Shaping a nanobody against RimM

The starting design is a 117-residue nanobody modelled against the ribosome maturation factor RimM from Peptoniphilaceae.

Target: MKKLSDFSIIGKIINTRGIKGELKVQPVNEDLARFYELESVFVGENLEEFEILKISDNNKFIFMSFRDYENINDVLHLKGENIYVHDTRRVELKENQFFVDDIIGSKVVNTENIVLGIIIDIIENPANDVYVLEDEKRVRSFIPAVKAFIKKVDTENKVIVIDPIEGMIN

Starting design: QVQLQESGGGLVQPGGSLRLSCAASGSVSSIRIAGWYRQAPGKQREPVAISFPGGSTVYAEPVKGRFTISRDNAQNKVYLQMNSLKPEDTAVYYCWLLLYGEDRASWGQGTQVTVSS

Structure prediction before any mutation:
């Protein structure tokens, strides 16, 4: 059950662009980089969730399209609607910035529970931090800290579960 | 279904340059995160470079200052400019892409780079 009071507005859909479902978005502030960190957004007072398919900007407006909404006719009804993010999403993003001491030294396993190595460092990056994984042979891998690669972070047990590194090797 | 095709590899003398290209096809989504890994004969894959949304980049220490990752989001292409090449850069280079709307990265077939006199 979604309550509008649990969401914050980050932009407004002010127009469509082209015939492929692209939307022109007026951000509420000048922090355009924020939009690039999102995997999905909520649109309208009904808080319908949309998964972002394409995103770009011209330093003033965000242009985005949604998975499964790739024709202008699929998105015309969204014109004039606000774009929201969940308030816990913003808190979760801030709290997903774990202390370095909670992450460094964590054991890394794949989704089949096979041990891959230990996190030895974190490279800070404005978009996403990068975890540095070192295996038993001291070979290092860079793992961007995003949900696509990091499936679980257990700071109590110091275990991190990853995937798509495994997809490439396999 | 995304298909990745690397190109631009080849034989080059030490100190030379190559530009690798990686083209994504079969998908309409935008590139979110892209990168390059390499694998030398008999070794595990190791990172080279990562390109993030908004233009930030991360490089592995052995290639800093010599390699530059870039991208063309409109054409869904990623590039690796490799300058001042050394014999230890000899490897198969693989691009990988994470597209918006996907929860797994895609990897290419690789392109051979050989640095030898």
């Amino acid at each position: 059950m979604k309550k509008l009071s649990d969401f914050s507005i980050i932009g407004k859909i002010i127009n469509t662009r082209g015939i492929k479902g692209e939307l022109k978005v007026q951000p509420v502030n000048e922090d355009l980089a924020r939009f690039y960190e999102l995997e999905s957004v909520f649109v309208g007072e009904n808080l319908e969730e949309f998964e972002i398919l394409k995103i770009s900007d011209n330093n003033k407006f965000i242009f985005m399209s949604f998975r499964d909404y790739e024709n202008i006719n699929d998105v015309l009804h969204l014109k004039g609607e606000n774009i929201y993010v969940h308030d816990t999403r913003r808190v979760e993003l801030k709290e997903n910035q774990f202390f370095v001491d909670d992450i460094i030294g964590s054991k890394v396993v794949n989704t089949e529970n096979i041990v891959l190595g230990i996190i030895i460092d974190i490279i800070e990056n404005p978009a996403n931090d990068v975890y540095v994984l070192e295996d038993e042979k001291r070979v290092r891998s860079f793992i961007p800290a995003v949900k696509a690669f990091i499936k679980k972070v257990d700071t109590e047990n110091k275990v991190i579960v990853i995937d798509p590194i495994e997809g490439m090797i396999n | 279904q995304v298909q990745l095709q690397e190109s631009g590899g080849g034989l080059v003398q030490p100190g030379g340059s190559l530009r690798l290209s990686c083209a994504a096809s079969g998908s309409v989504s935008s590139i979110r995160i892209a990168g390059w890994y390499r694998q030398a004969p008999g070794k595990q894959r190791e990172p080279v470079a990562i390109s993030f949304p908004g233009g930030s980049t991360v490089y592995a220490e052995p290639v800093k200052g010599r390699f530059t990752i870039s991208r063309d989001n409109a054409q869904n292409k990623v590039y690796l400019q490799m300058n001042s090449l050394k014999p230890e850069d000899t490897a198969v280079y693989y691009c990988w892409l994470l597209l918006y709307g996907e929860d797994r990265a895609s990897w290419g077939q690789g392109t051979q780079v050989t640095v030898s006199s």

Residues are numbered sequentially along each chain, not by an antibody scheme. The binder's CDR1 lies along the target strand at L53 to I55, and its R32 forms a salt bridge with target E39. CDR2 and nearby framework cover target I123, N125, V130, F142 and P144. CDR3 reaches both that first strand and target A148, F149 and D163.

Every structure here, and every gain or loss in binding, comes from computation, and no measurement has confirmed them. Each variant is built on the working design, the best so far, and compared with it.

1. What does S29->P/T57->A/Y100->P do to the starting design? It is predicted to improve binding. In CDR3, P100 gives up the tyrosine's hydrogen bond but packs against target Y36 and I55. CDR1 loosens its hold on target L53 and K54, while binder R32 now meets target Y36 and pairs with E37. In CDR2, A57 only grazes the target, as threonine did. The prolines may stiffen their loops usefully, though no single mutation can be credited. This becomes the working design.

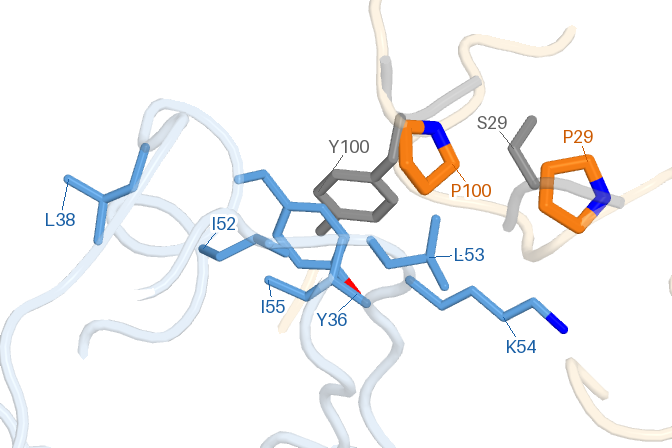
Y100->P and S29->P near target Y36, L53 and I55, with old side chains gray, new ones orange and target residues blue. In every panel, a dashed line is a polar contact in that particular model; the text goes by what most predictions agree on, which may be fewer bonds.

2. How does R32->V/I50->M/G55->H fare? It is far less likely to bind, by the model, which finds no reliable placement for it. Valine cannot keep the salt bridge to target E37, methionine alters the side chain resting on F142 and P144, and histidine replaces a glycine whose backbone bonds to N59. Any of these could be responsible.

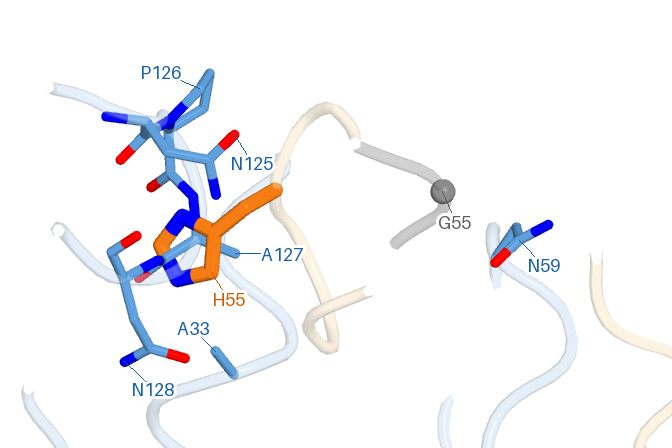
G55->H laid onto the earlier pose, near target N59 and N125 to N128.

3. What about I33->Y/P53->N/E102->G? It comes out far behind in the prediction. Binder Y33 gains a hydrogen bond to target N128, but N53 leaves the largely nonpolar patch of L32, A33 and Y36 where proline sat. G102 loses the salt bridge to target K151, and binder R32 loses its own to E37. The losses seem to outweigh the new bond.

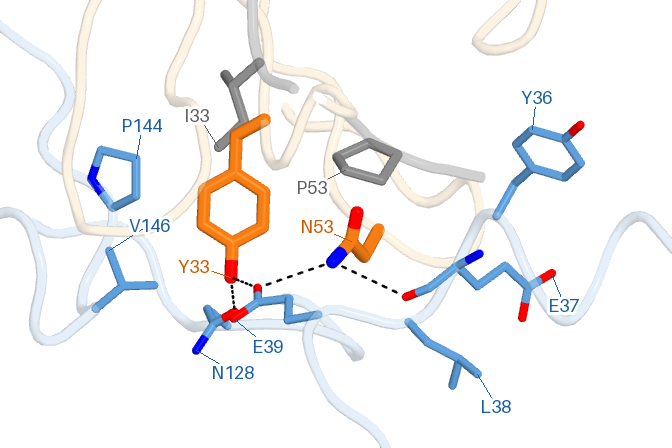
P53->N and I33->Y near target Y36, E37, N128 and V146.

4. What happens with F52->S alone? It is predicted to impair binding severely, leaving no trustworthy pose. The phenylalanine in CDR2 lies against target N125, A127, N128, V130 and P144. Small, polar serine cannot cover that surface, which suggests that the ring anchors the binder.

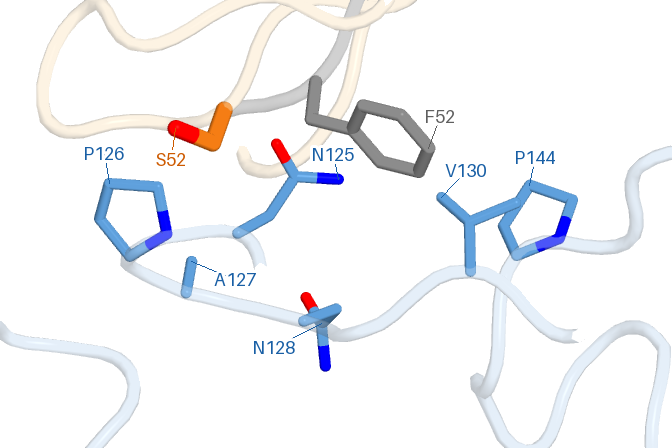
F52->S near target N125, A127, N128, V130 and P144.

5. Where does R32->Y/P53->I/G54->S lead? The variant is predicted to bind much worse. The binder's old contacts at these positions, with the target's helical patch around Y36 and with D57, all disappear. The new residues instead meet target K12, Q26 and V28. Binder G55 also loses its bond to target N59, so the loops appear displaced together.

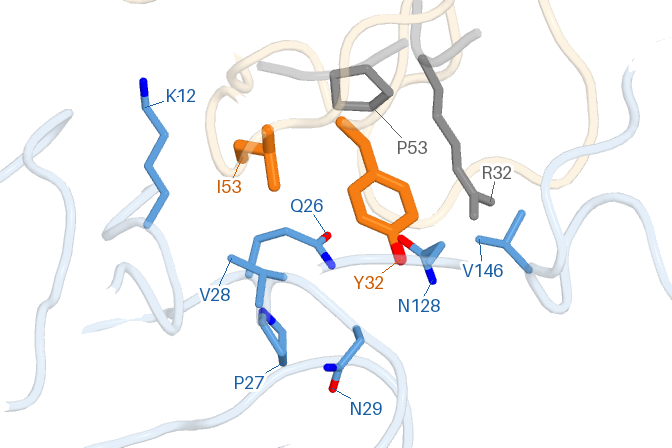
P53->I and R32->Y near target K12, Q26 and V28.

6. Does R104->H make a difference? Predicted binding stays about the same, and the working design stands. This CDR3 arginine bonds to the backbone of target A148, D163 and P164 and packs against F149 and I165, whereas histidine keeps only I165. Those bonds may be worth little, or a new backbone bond between binder G101 and target Y36 may compensate.

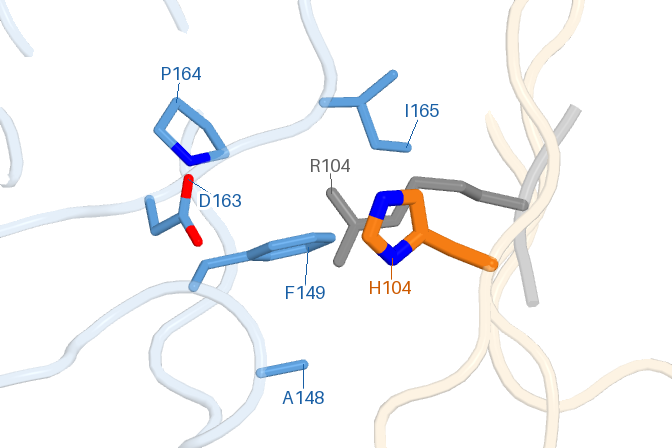
R104->H near target A148, F149 and D163 to I165.

7. What comes of V58->Y/L97->I/R104->M? It falls far behind in the prediction and adopts a different pose. Binder V58 sat among target I123, N125, V130 and F142, but Y58 lands by V146, A148 and F149. M104 loses the arginine's bonds, and I97 makes no lasting contact. Tyrosine may be too large for the valine's site, though the other mutations could contribute.

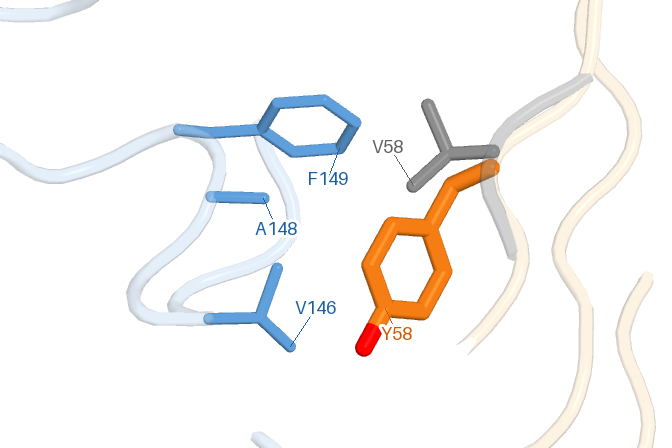
V58->Y near target V146, A148 and F149, with the old binder laid onto the new pose.

8. How does the model judge F52->Y/P100->F/A105->L? This variant is much less likely to bind. Binder Y52 gains a bond to the backbone of target N128 but leaves P144. F100 reaches further, to target I52 and L53, and L105 still only brushes I165. Meanwhile binder R32 loses target Y36 and E37. The added bulk may push the binder out of its earlier fit.

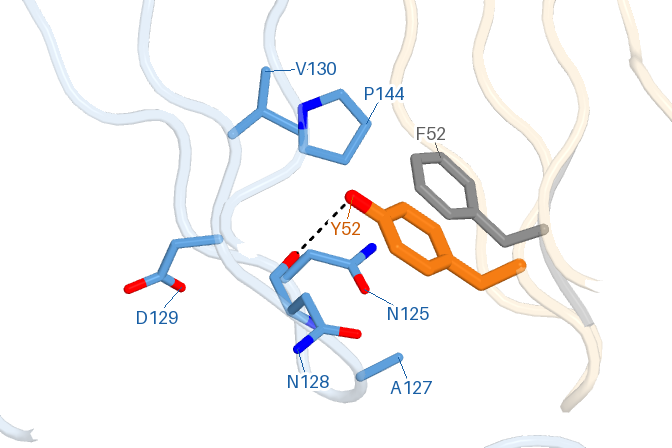
F52->Y near target N125, N128, V130 and P144.

9. What is the effect of V58->L? It is predicted to impair binding greatly. Leucine keeps target I123, V130 and F142 and loses N125, a small difference that hardly explains the drop. Both side chains are hydrophobic, so the site probably selects for valine's shorter, branched shape.

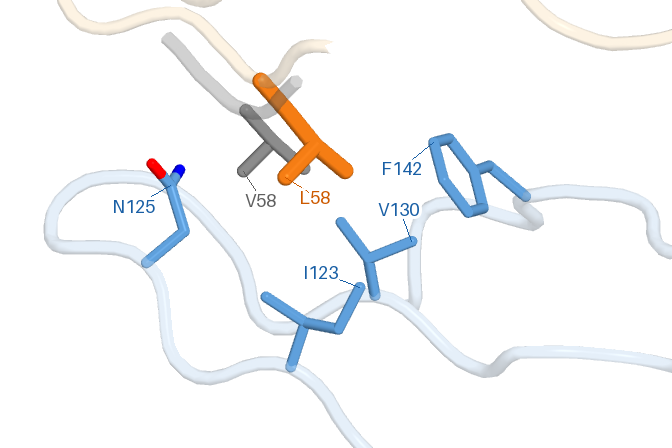
V58->L among target I123, N125, V130 and F142.

10. And R104->K? It comes out about level in the prediction and is not adopted. Lysine retains the bonds to the backbone of target A148 and D163, still packs against F149 and I165, and forms a salt bridge with D163. Since histidine also does about as well, the position seems tolerant.

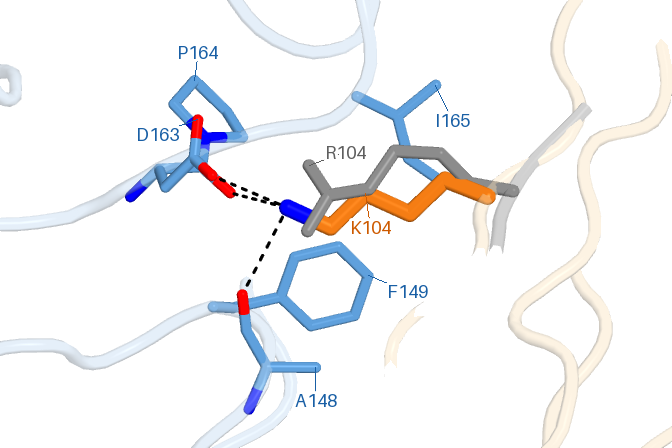
R104->K near target A148, F149, D163 and I165.

11. What does the pair V58->L/S106->Y do? It is predicted to bind far worse. Binder L58 again misses target N125, and Y106 gives up the serine's bond to the backbone of E166 without finding another partner. The leucine was costly alone, so the tyrosine's share is unclear.

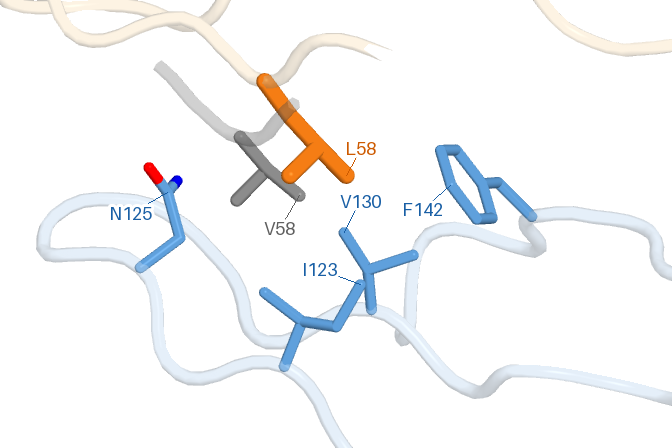
V58->L beside target I123, N125, V130 and F142.

12. How does G54->N turn out? It comes out far behind in the prediction. The glycine's backbone bonds to target D57, while asparagine merely grazes A127. The pose shifts, pulling binder R32 from target Y36 and E37, and binder P53 from A33. This part of CDR2 probably needs glycine's flexibility or its lack of a side chain.

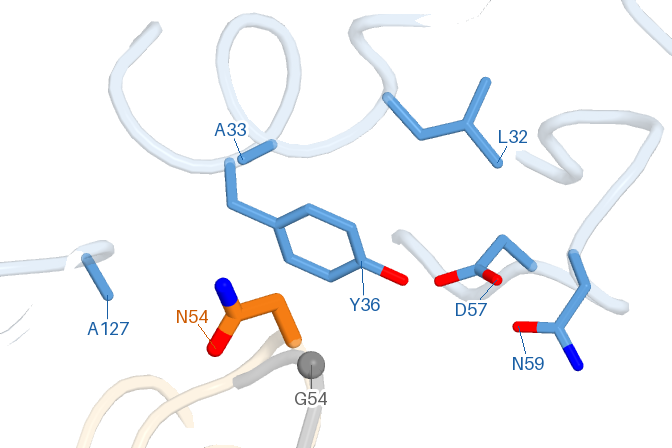
G54->N near target A33, Y36, D57 and A127.

13. What follows from S30->A/F52->N? The variant is far less likely to bind, by the model, and has no dependable pose. Binder S30 had rested against target S56. The likelier culprit is N52, which, like serine earlier, puts a small polar group where a ring covered target V130 and P144.

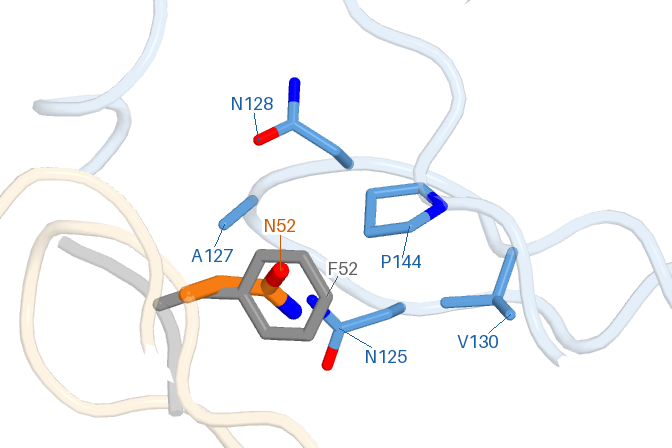
F52->N laid onto the earlier pose, near target N125, N128, V130 and P144.

14. What does S30->G bring? It is predicted to improve binding. The serine's contact with target S56 goes, and glycine only brushes I55. However, binder P29 gains a backbone hydrogen bond with target I55, binder R32 packs against E37, and framework N73 takes over the contact with target S56. Removing the side chain apparently lets CDR1 settle against the strand. This is now the working design.

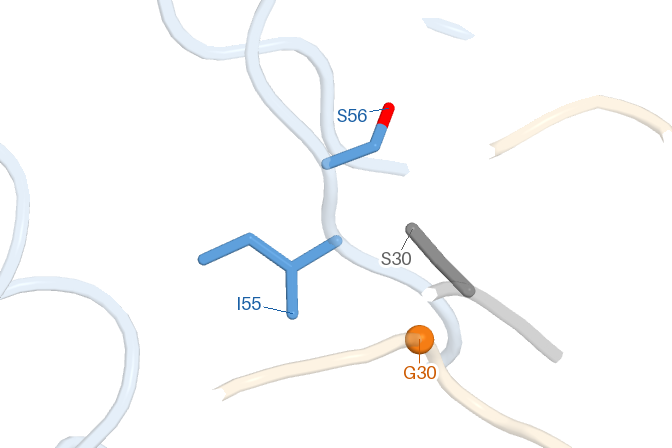
S30->G beside target I55 and S56.

15. How does G54->Y/G55->P compare? It is predicted to bind much worse. Binder Y54 packs against target E30 and P126, and P55 against N59, but the glycines' backbone bonds to D57 and N59 are both gone. As with asparagine at position 54, side chains seem to disturb a turn that binds through its backbone.

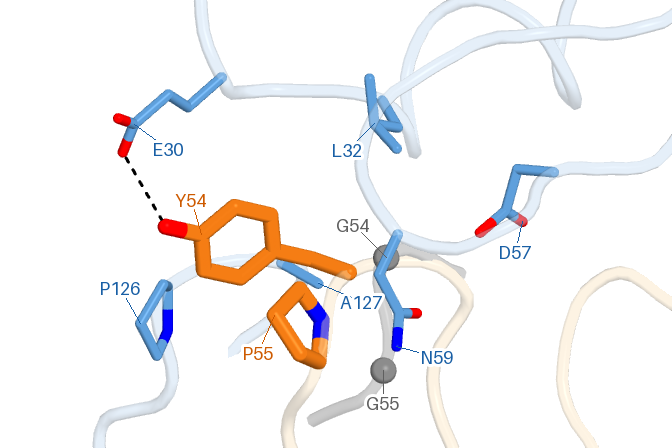
G54->Y and G55->P near target E30, D57, N59 and P126.

16. What about V28->I/L99->F? It comes out ahead in the prediction. Direct contacts do not explain why: binder I28 skims target K54 as valine did, and position 99 still has no lasting partner. CDR3 does rearrange, with G101 bonding to the backbone of target Y36 and E102 pairing with K151, while A105 and W107 leave target I165. The effect may come through loop shape. Both mutations join the working design.

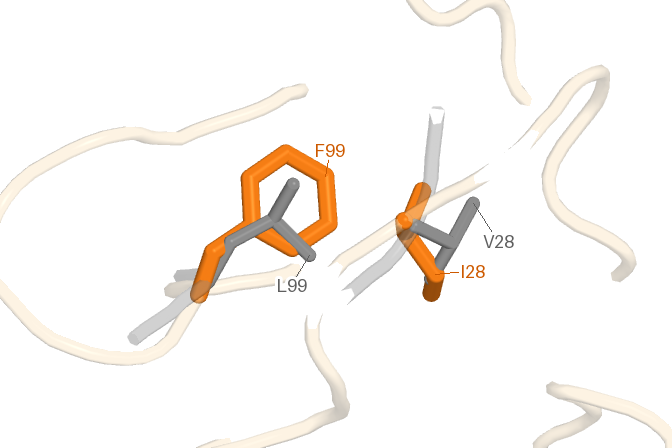
V28->I and L99->F, with no target residue close enough to be drawn.

17. What happens with F52->H? It is predicted to bind worse. Histidine keeps target N125, A127 and N128 and adds a hydrogen bond to N125, but loses V130 and P144. A smaller, polar ring seems to do part of phenylalanine's job, which fits a milder loss than with serine.

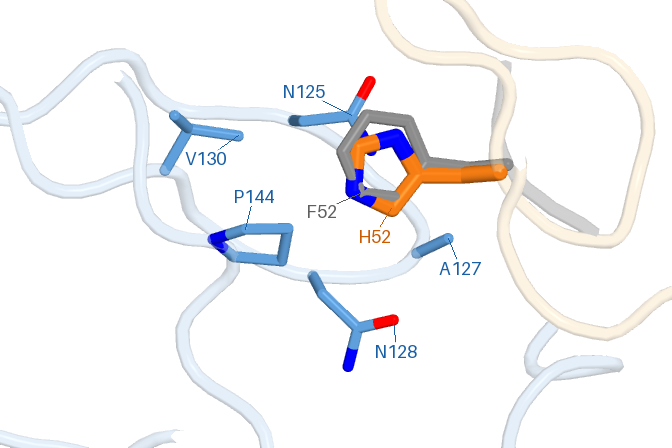
F52->H near target N125, A127, N128, V130 and P144.

18. Where does P29->I/F52->Y/G55->N end up? It lands far behind in the prediction. Binder I29 keeps the backbone bond to target I55 and adds packing on L53 and K54, and Y52 keeps the phenylalanine's partners. But N55 loses the backbone bond to target N59, and CDR3 loses its salt bridge to K151 and the hold of R104 on A148 and F149. The blame cannot be assigned to one mutation.

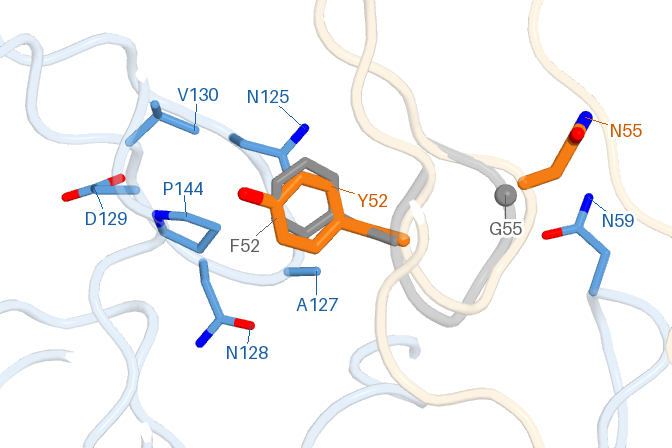
F52->Y and G55->N near target N59, N125, N128 and P144.

The best design overall is variant 16, which carries V28->I/S29->P/S30->G/T57->A/L99->F/Y100->P. It is predicted to bind far better than the start, and the model is confident of its interface.

Final design: QVQLQESGGGLVQPGGSLRLSCAASGSIPGIRIAGWYRQAPGKQREPVAISFPGGSAVYAEPVKGRFTISRDNAQNKVYLQMNSLKPEDTAVYYCWLLFPGEDRASWGQGTQVTVSS

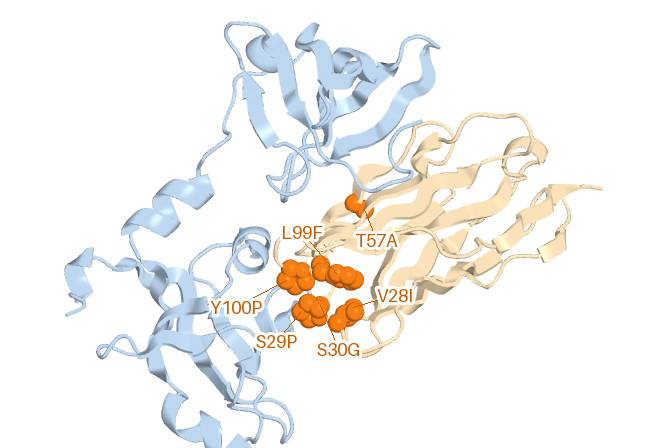
The whole final complex, with the target pale blue, the binder pale orange and side chains that differ from the start as orange spheres.

The predictions favor a closely fitted, hydrophobic CDR2. Binder position 52 wants phenylalanine against target N125, A127, N128, V130 and P144, and position 58 wants valine among I123, N125, V130 and F142. Glycines at binder 54 and 55 bond through their backbones to target D57 and N59, with the evidence clearest for 54.

Around this core, the predictions favor glycine at binder 30, which appears to let P29 bond to target I55. The best design also keeps R32 paired with target E37, P53 on A33 and Y36, and P100 on I55, though none was tested alone. Binder W96 and L98 cover target F149, E102 pairs with K151, and position 104 accepts arginine, lysine or histidine.

The changes to avoid are small or polar residues at binder 52, larger ones at 58, and side chains in the glycine turn. In these predictions, an extra hydrogen bond or a bulkier residue does not make up for disturbing that fit.